The target is dTDP-4-dehydrorhamnose 3,5-epimerase from Mycobacteriales.

Target sequence: MGYAARFYPQEWDNGELYAAEPYSGIDWPLTDDEAAVAIGDWTDTGDLSFLRKHPGAPAAVKEWPGPFCIRIIAPDGLEVPYLV

Starting minibinder: SEEEERKRRIRQVARRFARFVSKLLKRAVEEGKISQKVALELIVEALSLLQDVWETSRSVEEAERLARKVYEDVIEKVQ

The two are predicted to dock like this:
């Protein structure tokens, strides 16, 4: 198991989750190099939106018209902390 | 409010040290001291620790001290 991007079709406020919401997201795999770039860019800008254009991103992610957020999932299945 | 402002400043400390760690690890990879895979593992660990700093610190001074410790520990790992 490697790194993945996870798309949520709703926006979180600065890493907090809605209290009543179970996770419901769409994942696609990233290579280690892609994950490293994403995390590096994220510590700089706080924005992972560019991952919607990743070739592995499903059409539902690419075409989503509403609010969203993206997280990076580590190989242990846990989200890489989102400090932005 | 005062509490909200303090929390915002503490978060900014955590973010600033995350950038310091990211730059340190990027340089270490460029210099051949560690692999990209090791750097990725270290940044993920550092971000977890900085999240703890953000969530548990009671003052900006405490946050800076703890975040600096995270950064210093990464320095030791890349030497």
């Amino acid at each position: 198991m490697g790194y993945a991007a996870r798309f949520y079709p709703q926006e979180w406020d600065n890493g907090e989750l809605y209290a009543a919401e179970p996770y419901s997201g769409i994942d696609w795999p990233l290579t280690d190099d892609e994950a490293a770039v994403a995390i590096g860019d994220w510590t700089d800008t706080g924005d992972l939106s560019f991952l919607r254009k990743h070739p592995g991103a499903p059409a539902a992610v690419k075409e989503w018209p509403g609010p969203f957020c993206i997280r990076i999932i580590a190989p242990d299945g846990l989200e890489v902390p989102y400090l932005v | 409010s005062e509490e909200e402002e303090r929390k915002r400043r503490i978060r900014q400390v955590a973010r600033r040290f995350a950038r310091f760690v990211s730059k340190l690890l990027k340089r270490a990879v460029e210099e051949g001291k560690i692999s990209q895979k090791v750097a990725l593992e270290l940044i993920v660990e550092a971000l977890s620790l900085l999240q703890d700093v953000w969530e548990t610190s009671r003052s900006v001074e405490e946050a800076e001290r703890l975040a600096r410790k995270v950064y210093e520990d990464v320095i030791e790992k890349v030497q």

Every structure and outcome here is a computed prediction, not a measurement.

## Arg15Phe

Arg15, on the binder's first helix, touches Leu83 and Val84 in the target's tail and hydrogen-bonds to the Leu83 backbone. Where does Arg15Phe stand against the starting design, our running best?

Behind it, in predicted binding. The ring keeps both neighbours and reaches target Thr43, but the hydrogen bond goes. The added contact apparently cannot replace a flexible, positively charged side chain.

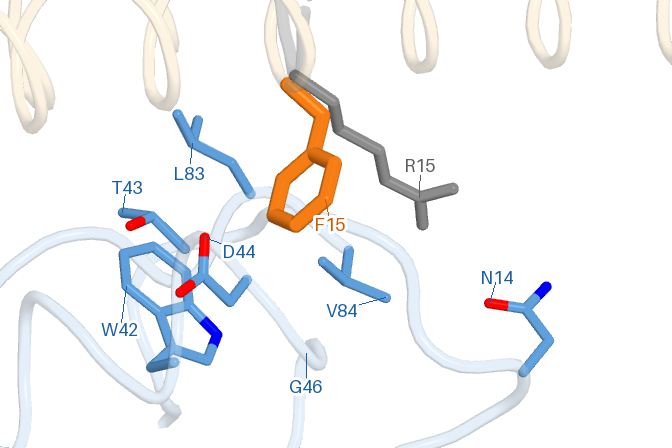
Arg15Phe, with the old side chain gray, the new one orange, and target residues including Thr43, Leu83 and Val84 blue. These views use one predicted model apiece and draw its polar contacts as dashes; a bond that most other predictions lack is treated as absent in the text.

## Arg15Lys

Does giving that same arginine's place to lysine, Arg15Lys, leave computed affinity intact?

Yes, predicted affinity holds, and the running best stays. Lysine bonds to the backbone of target Val84 instead, while binder Arg19 gains a salt bridge to target Asp44. Another long, positive side chain seems to serve.

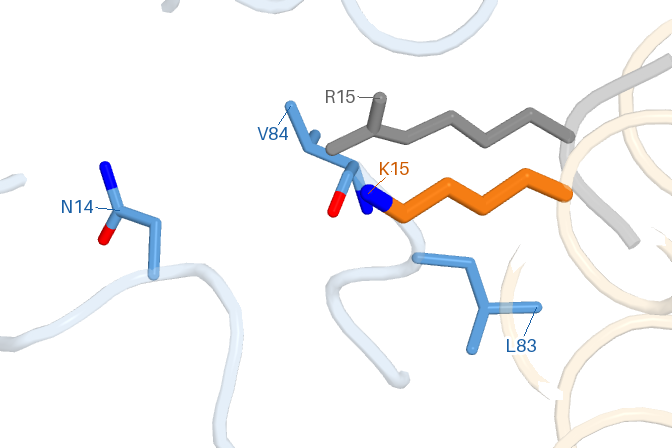
Arg15Lys beside target Asn14, Leu83 and Val84.

## Leu40Ala

On the binder's second helix, Leu40 nestles among target Tyr3, Asp32, Ala35 and Ala36. With Leu40Ala, would predicted binding be worse or better?

Worse, as modelled. Alanine reaches only Tyr3 and Ala36. Despite new contacts elsewhere, it probably leaves this patch underfilled.

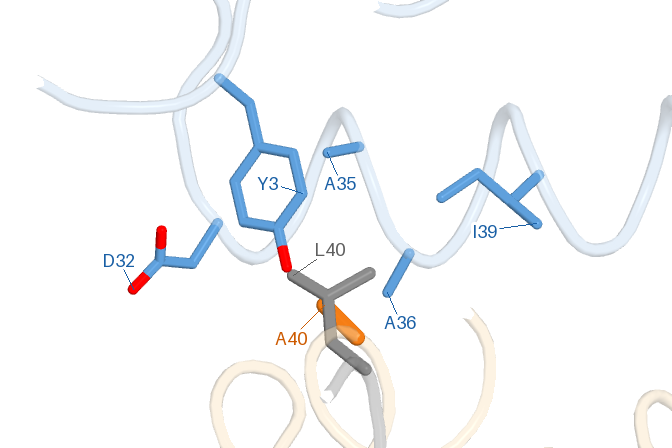
Leu40Ala among target Tyr3, Asp32, Ala35 and Ala36.

## Lys33Arg, Val53Ile and Trp54Gln

Binder Lys33, in a loop, and Val53, on the second helix, have no steady target partner, while Trp54 rests on target Leu83. Where do Lys33Arg, Val53Ile and Trp54Gln together leave us?

About level with the running best in predicted binding, so none is kept. Gln54 only grazes Leu83, which binder Leu50 now meets. The large ring looks dispensable.

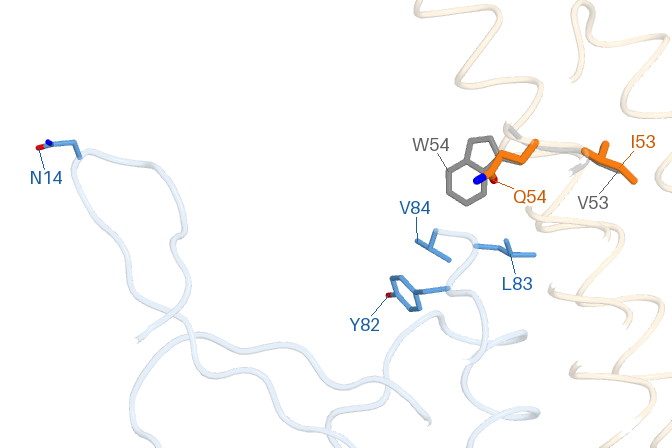
Trp54Gln and Val53Ile, with target Tyr82, Leu83 and Val84.

## Trp54Ile

Does Trp54Ile alone, replacing the ring that lies against target Leu83, leave modelled affinity unchanged?

No, predicted affinity rises greatly, and this variant becomes the running best. Isoleucine still touches Leu83, and binder Gln51 gains hydrogen bonds to the backbone of target Leu83 and Val84. A compact hydrophobic side chain may let the target's tail settle within the glutamine's reach.

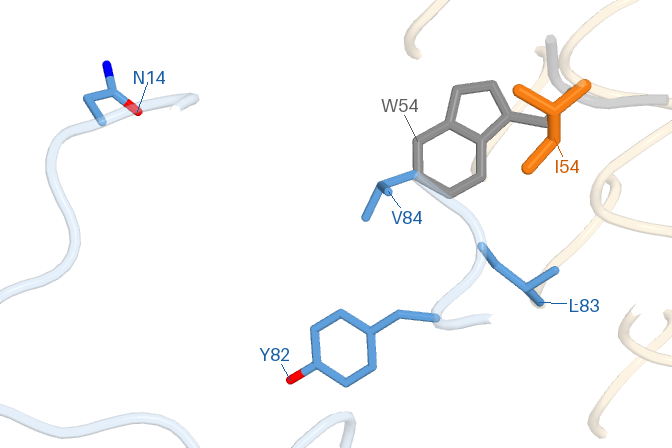
Trp54Ile near target Tyr82, Leu83 and Val84.

## Arg11Asp, Leu47Val and Ser48Thr

Binder Arg11, on the first helix, now touches target Val84. On the second, Leu47 meets target Pro81 and Leu83, and Ser48 skims Pro81. Would Arg11Asp, Leu47Val and Ser48Thr help or hurt?

They hurt predicted binding badly. Asp11 has no steady partner, Val47 meets target Trp42 and Leu83, and Thr48 still only skims Pro81. Binder Gln51 loses its backbone bonds and Ile54 its contact, suggesting a disturbed hold on the tail, though no single swap can be blamed.

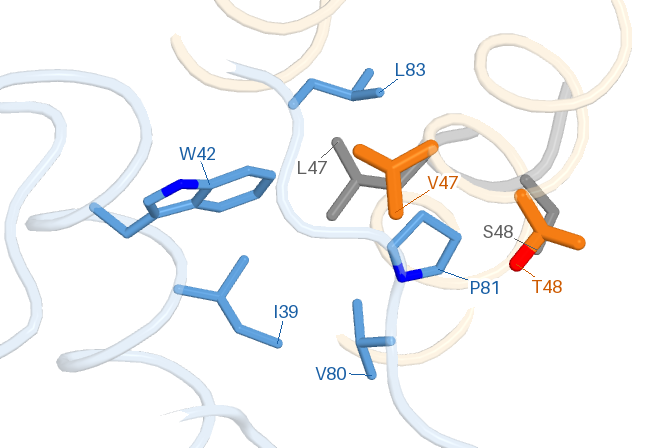
Leu47Val and Ser48Thr, with target Trp42, Pro81 and Leu83.

## Leu40Asn, Ile43Leu and Leu50Ala

Along the binder's second helix, Leu40 fills the patch by target Tyr3, Ile43 touches target Ile39, and Leu50 brushes target Leu83. Where does a variant with Leu40Asn, Ile43Leu and Leu50Ala stand?

Far behind the running best, by prediction. Leu43 and Ala50 touch the same partners, while Asn40 bonds to the target's Asp32 backbone but loses Ala35. Binder Ser22 and Val44 also part from target Thr43 and Tyr3, respectively. A polar amide in a largely hydrophobic patch is one plausible cause.

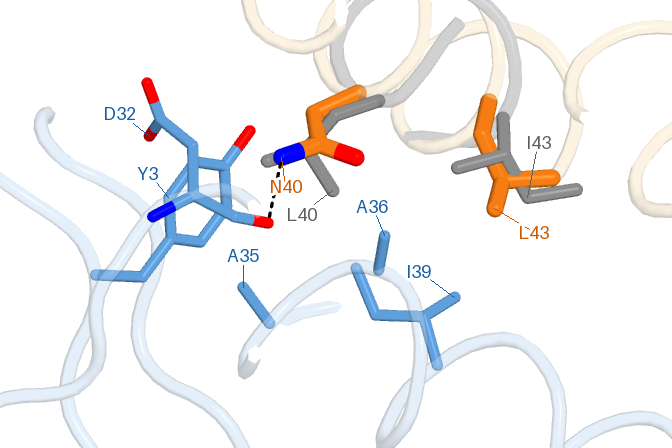
Leu40Asn and Ile43Leu, with target Tyr3, Asp32, Ala36 and Ile39.

## Gln36Glu, Leu47Ile and Ser48His

Gln36, early in the binder's second helix, touches target Ala36; Leu47 lies on target Pro81 and Leu83, and Ser48 just reaches Pro81. Do Gln36Glu, Leu47Ile and Ser48His leave computed affinity where it is?

No, predicted affinity increases, and all three join the running best. Ile47 adds target Trp42 and Val80, and His48 settles against Pro81. Fuller packing may outweigh Glu36's closeness to the like-charged target Asp33, but the swaps' effects are not separated.

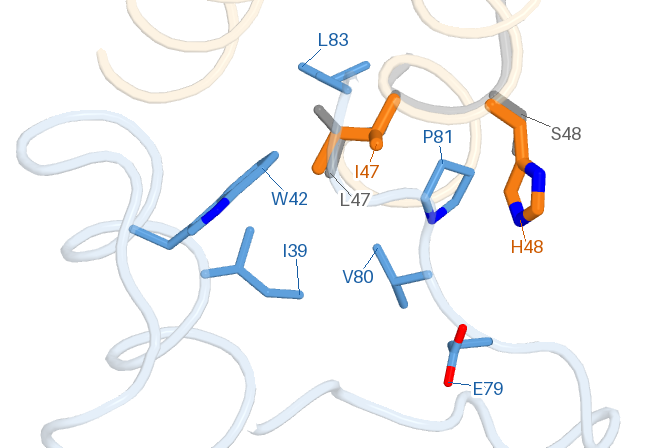
Leu47Ile and Ser48His, with target Trp42, Val80, Pro81 and Leu83.

## Arg15Lys, Ile47Leu and Val53Ile

Binder Arg15 now bonds to the backbone of target Tyr82 and Leu83, Ile47 spans target Trp42 and the tail, and Val53 has no steady partner. Would Arg15Lys, Ile47Leu and Val53Ile be expected to tighten the binder's grip or loosen it?

They loosen it, in the prediction. Lys15 lacks those bonds, and Leu47 loses target Val80. Since Arg15Lys and Val53Ile each appear in earlier level variants, suspicion falls on position 47.

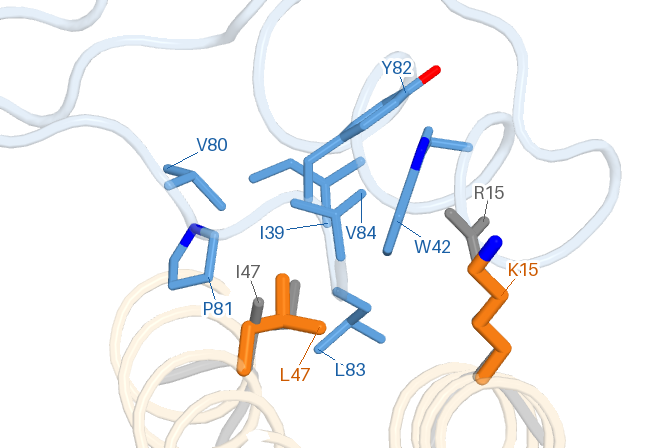
Ile47Leu and Arg15Lys, with target Trp42, Val80, Tyr82 and Leu83.

## Arg15Ile, Ser22Asp and Val44Ile

On the binder's first helix, Arg15 holds the tail's backbone and Ser22 touches target Thr43; on the second, Val44 meets target Tyr3 and Val80. Where do Arg15Ile, Ser22Asp and Val44Ile place the design?

Far behind the running best in computed binding. Ile15 touches the tail without bonding, Asp22 hardly reaches the target, and Ile44 adds target Ile39. Binder Gln51 loses its backbone bonds too. Both a loosened tail and crowding at position 44 could contribute.

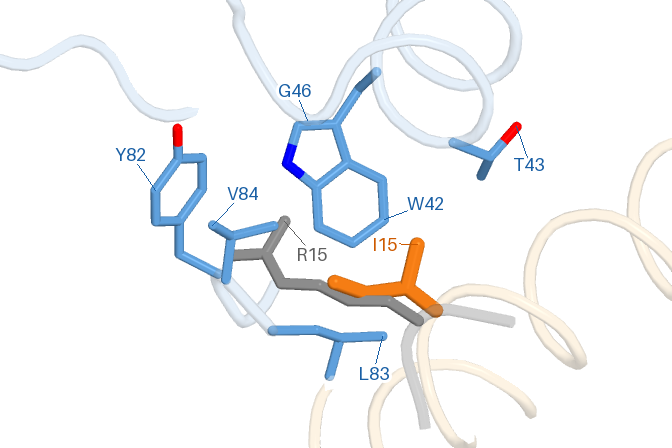
Arg15Ile near target Tyr82, Leu83 and Val84.

## Ile43His

Binder Ile43 leans on target Ile39. Does Ile43His leave modelled affinity intact?

No, predicted affinity drops sharply. Histidine keeps Ile39 and adds a hydrogen bond to target Thr43, yet binder Gln51 loses its bonds to the tail. The polar ring may shift the binder, gaining a local bond at the expense of more valuable ones.

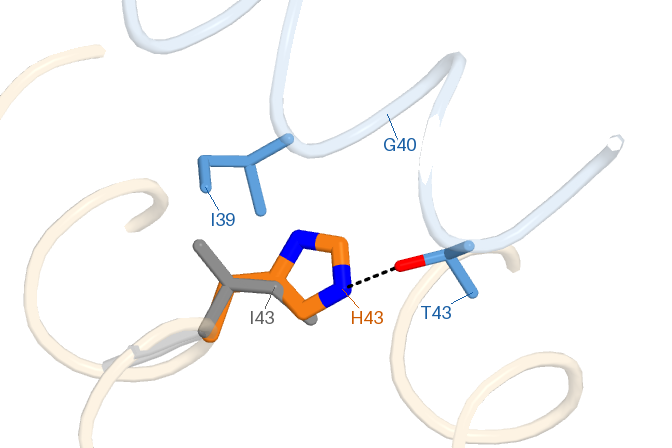
Ile43His beside target Ile39, Gly40 and Thr43.

## Val44Leu

Binder Val44 sits against target Tyr3 and Val80. Would Val44Leu, one carbon larger, weaken computed binding or strengthen it?

It is predicted to weaken it greatly. No reliable bound arrangement emerges, so there are no contacts to explain why. Perhaps the space is too tight for leucine.

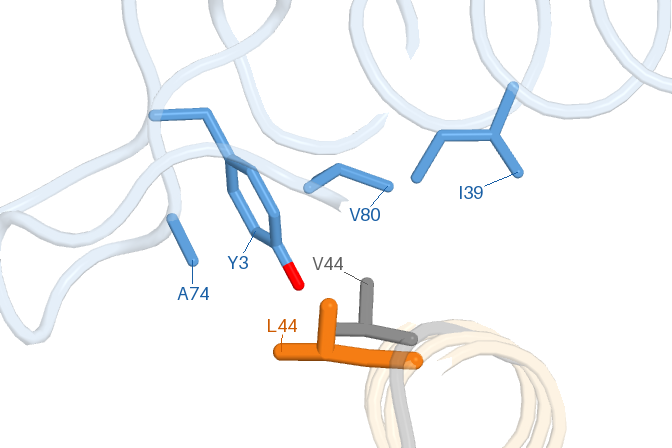
Val44Leu, with target Tyr3, Ile39 and Val80.

## Ile43Lys, Ile47Leu and His48Asn

Binder Ile43 meets target Ile39, Ile47 spans target Trp42 and the tail, and His48 touches target Pro81. How does a variant with Ile43Lys, Ile47Leu and His48Asn compare with the running best?

Its predicted binding falls far behind. Lys43 bonds to the Ile39 backbone and Asn48 keeps Pro81, but Leu47 touches only target Thr43 and Leu83. The hydrophobic centre seems rearranged, possibly to accommodate the new charge.

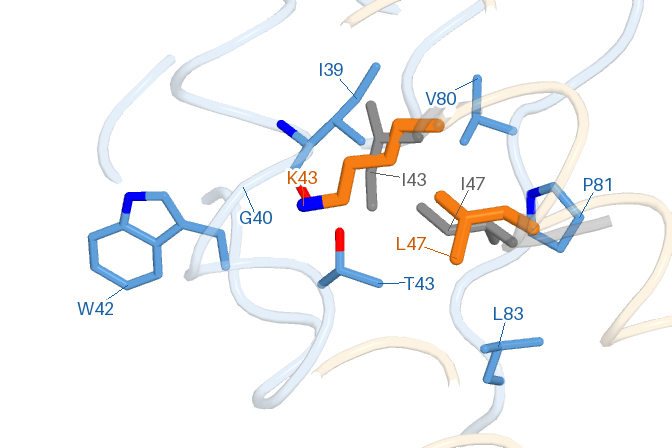
Ile47Leu and Ile43Lys, with target Ile39, Trp42, Thr43 and Leu83.

## Glu2Pro

Glu2, at the start of the binder's first helix, makes no lasting target contact. Does Glu2Pro preserve the expected affinity?

Yes, predicted affinity is about the same, and the swap is not kept. Pro2 also lacks a partner, though binder His48 picks up target Leu78. Proline is often tolerated in a helix's first turn, which probably applies here.

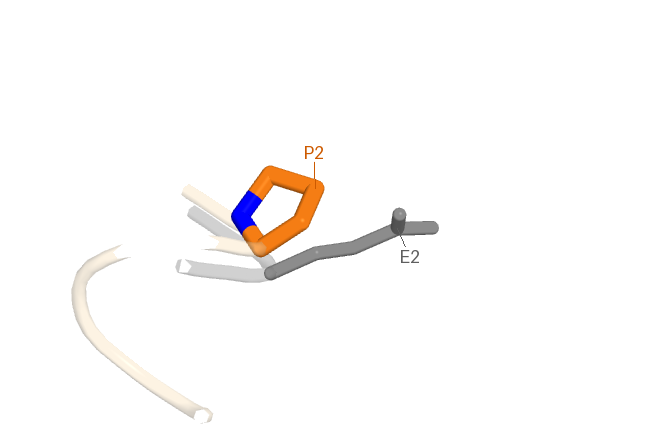
Glu2Pro, with no target residue near enough to draw.

## Gln51Phe

Binder Gln51, on the second helix, touches target Pro81 and Leu83 and bonds to the Leu83 and Val84 backbone. Would a Gln51Phe variant be predicted to bind worse or better?

Much worse, as computed. The ring keeps the packing but cannot make those bonds, and binder Arg15 loses its own bond to Leu83. The amide appears to anchor the tail.

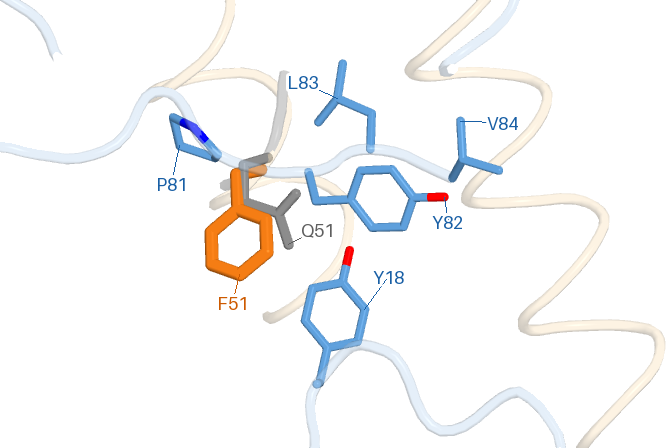
Gln51Phe beside target Pro81, Leu83 and Val84.

## Arg15Lys in a new setting

With binder Arg15 bonded to the backbone of target Tyr82 and Leu83, where does Arg15Lys alone now stand?

About level in predicted binding, so the running best keeps arginine. Lysine touches Leu83 without those bonds, suggesting that length and charge matter more here. This also strengthens the case against Ile47Leu in its earlier combination with Arg15Lys and Val53Ile.

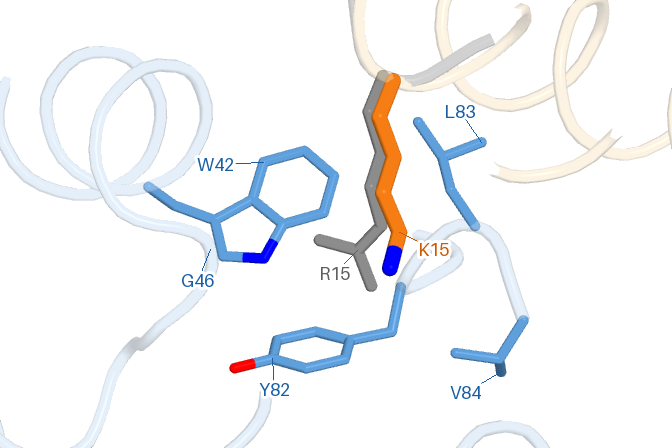
Arg15Lys near target Trp42, Tyr82, Leu83 and Val84.

## Arg15Asn, Leu50Ile and Gln51Ile

Binder Arg15 and Gln51 both bond to the tail's backbone, while Leu50 grazes target Leu83. Do Arg15Asn, Leu50Ile and Gln51Ile leave computed affinity intact?

No, predicted affinity falls steeply, and the binder cannot be placed with confidence. Contacts therefore offer no explanation, but losing both the charge at 15 and the amide at 51 is a likely one.

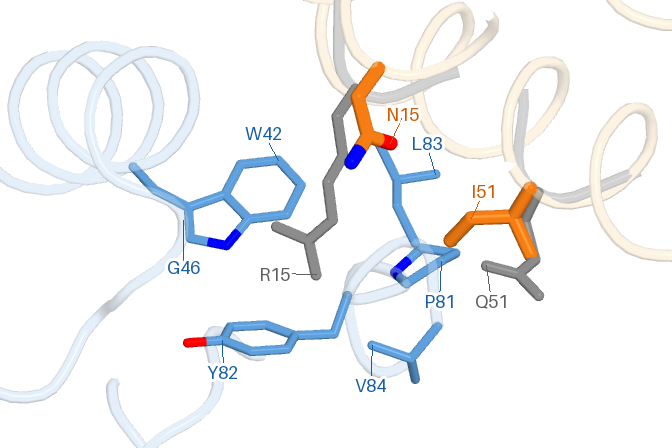
Arg15Asn and Gln51Ile laid onto the running best's pose, with target Pro81, Tyr82, Leu83 and Val84.

## What the target asks of a binder

The overall best carries Gln36Glu, Leu47Ile, Ser48His and Trp54Ile. Its interface is confidently modelled, and it is predicted to bind far better than the start.

Final sequence: SEEEERKRRIRQVARRFARFVSKLLKRAVEEGKISEKVALELIVEAIHLLQDVIETSRSVEEAERLARKVYEDVIEKVQ

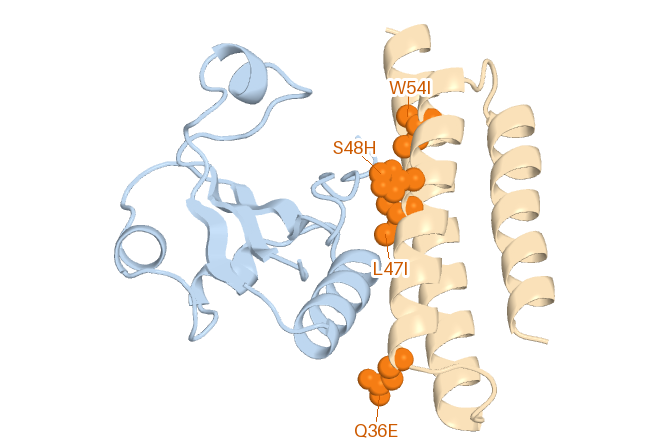
The final complex, with the target pale blue, the binder pale orange, and side chains changed from the start as orange spheres.

The predictions favor a closely fitted hydrophobic stripe on the binder's second helix: Leu40 against target Tyr3, Ala35 and Ala36, Ile43 against target Ile39, Val44 against target Tyr3 and Val80, and Ile47 across target Trp42, Val80, Pro81 and Leu83. Binder Glu36 and His48 accompany Ile47, with their separate worth unknown.

They also favor a firm hold on the target's tail, through compact, hydrophobic Ile54, the backbone-bonding amide of Gln51, and arginine or lysine at binder position 15. They argue against shrinking 40, placing histidine at 43 or leucine at 44, and putting hydrophobic residues at 15 or 51. An extra contact is unlikely to pay if it costs Gln51 its hydrogen bonds.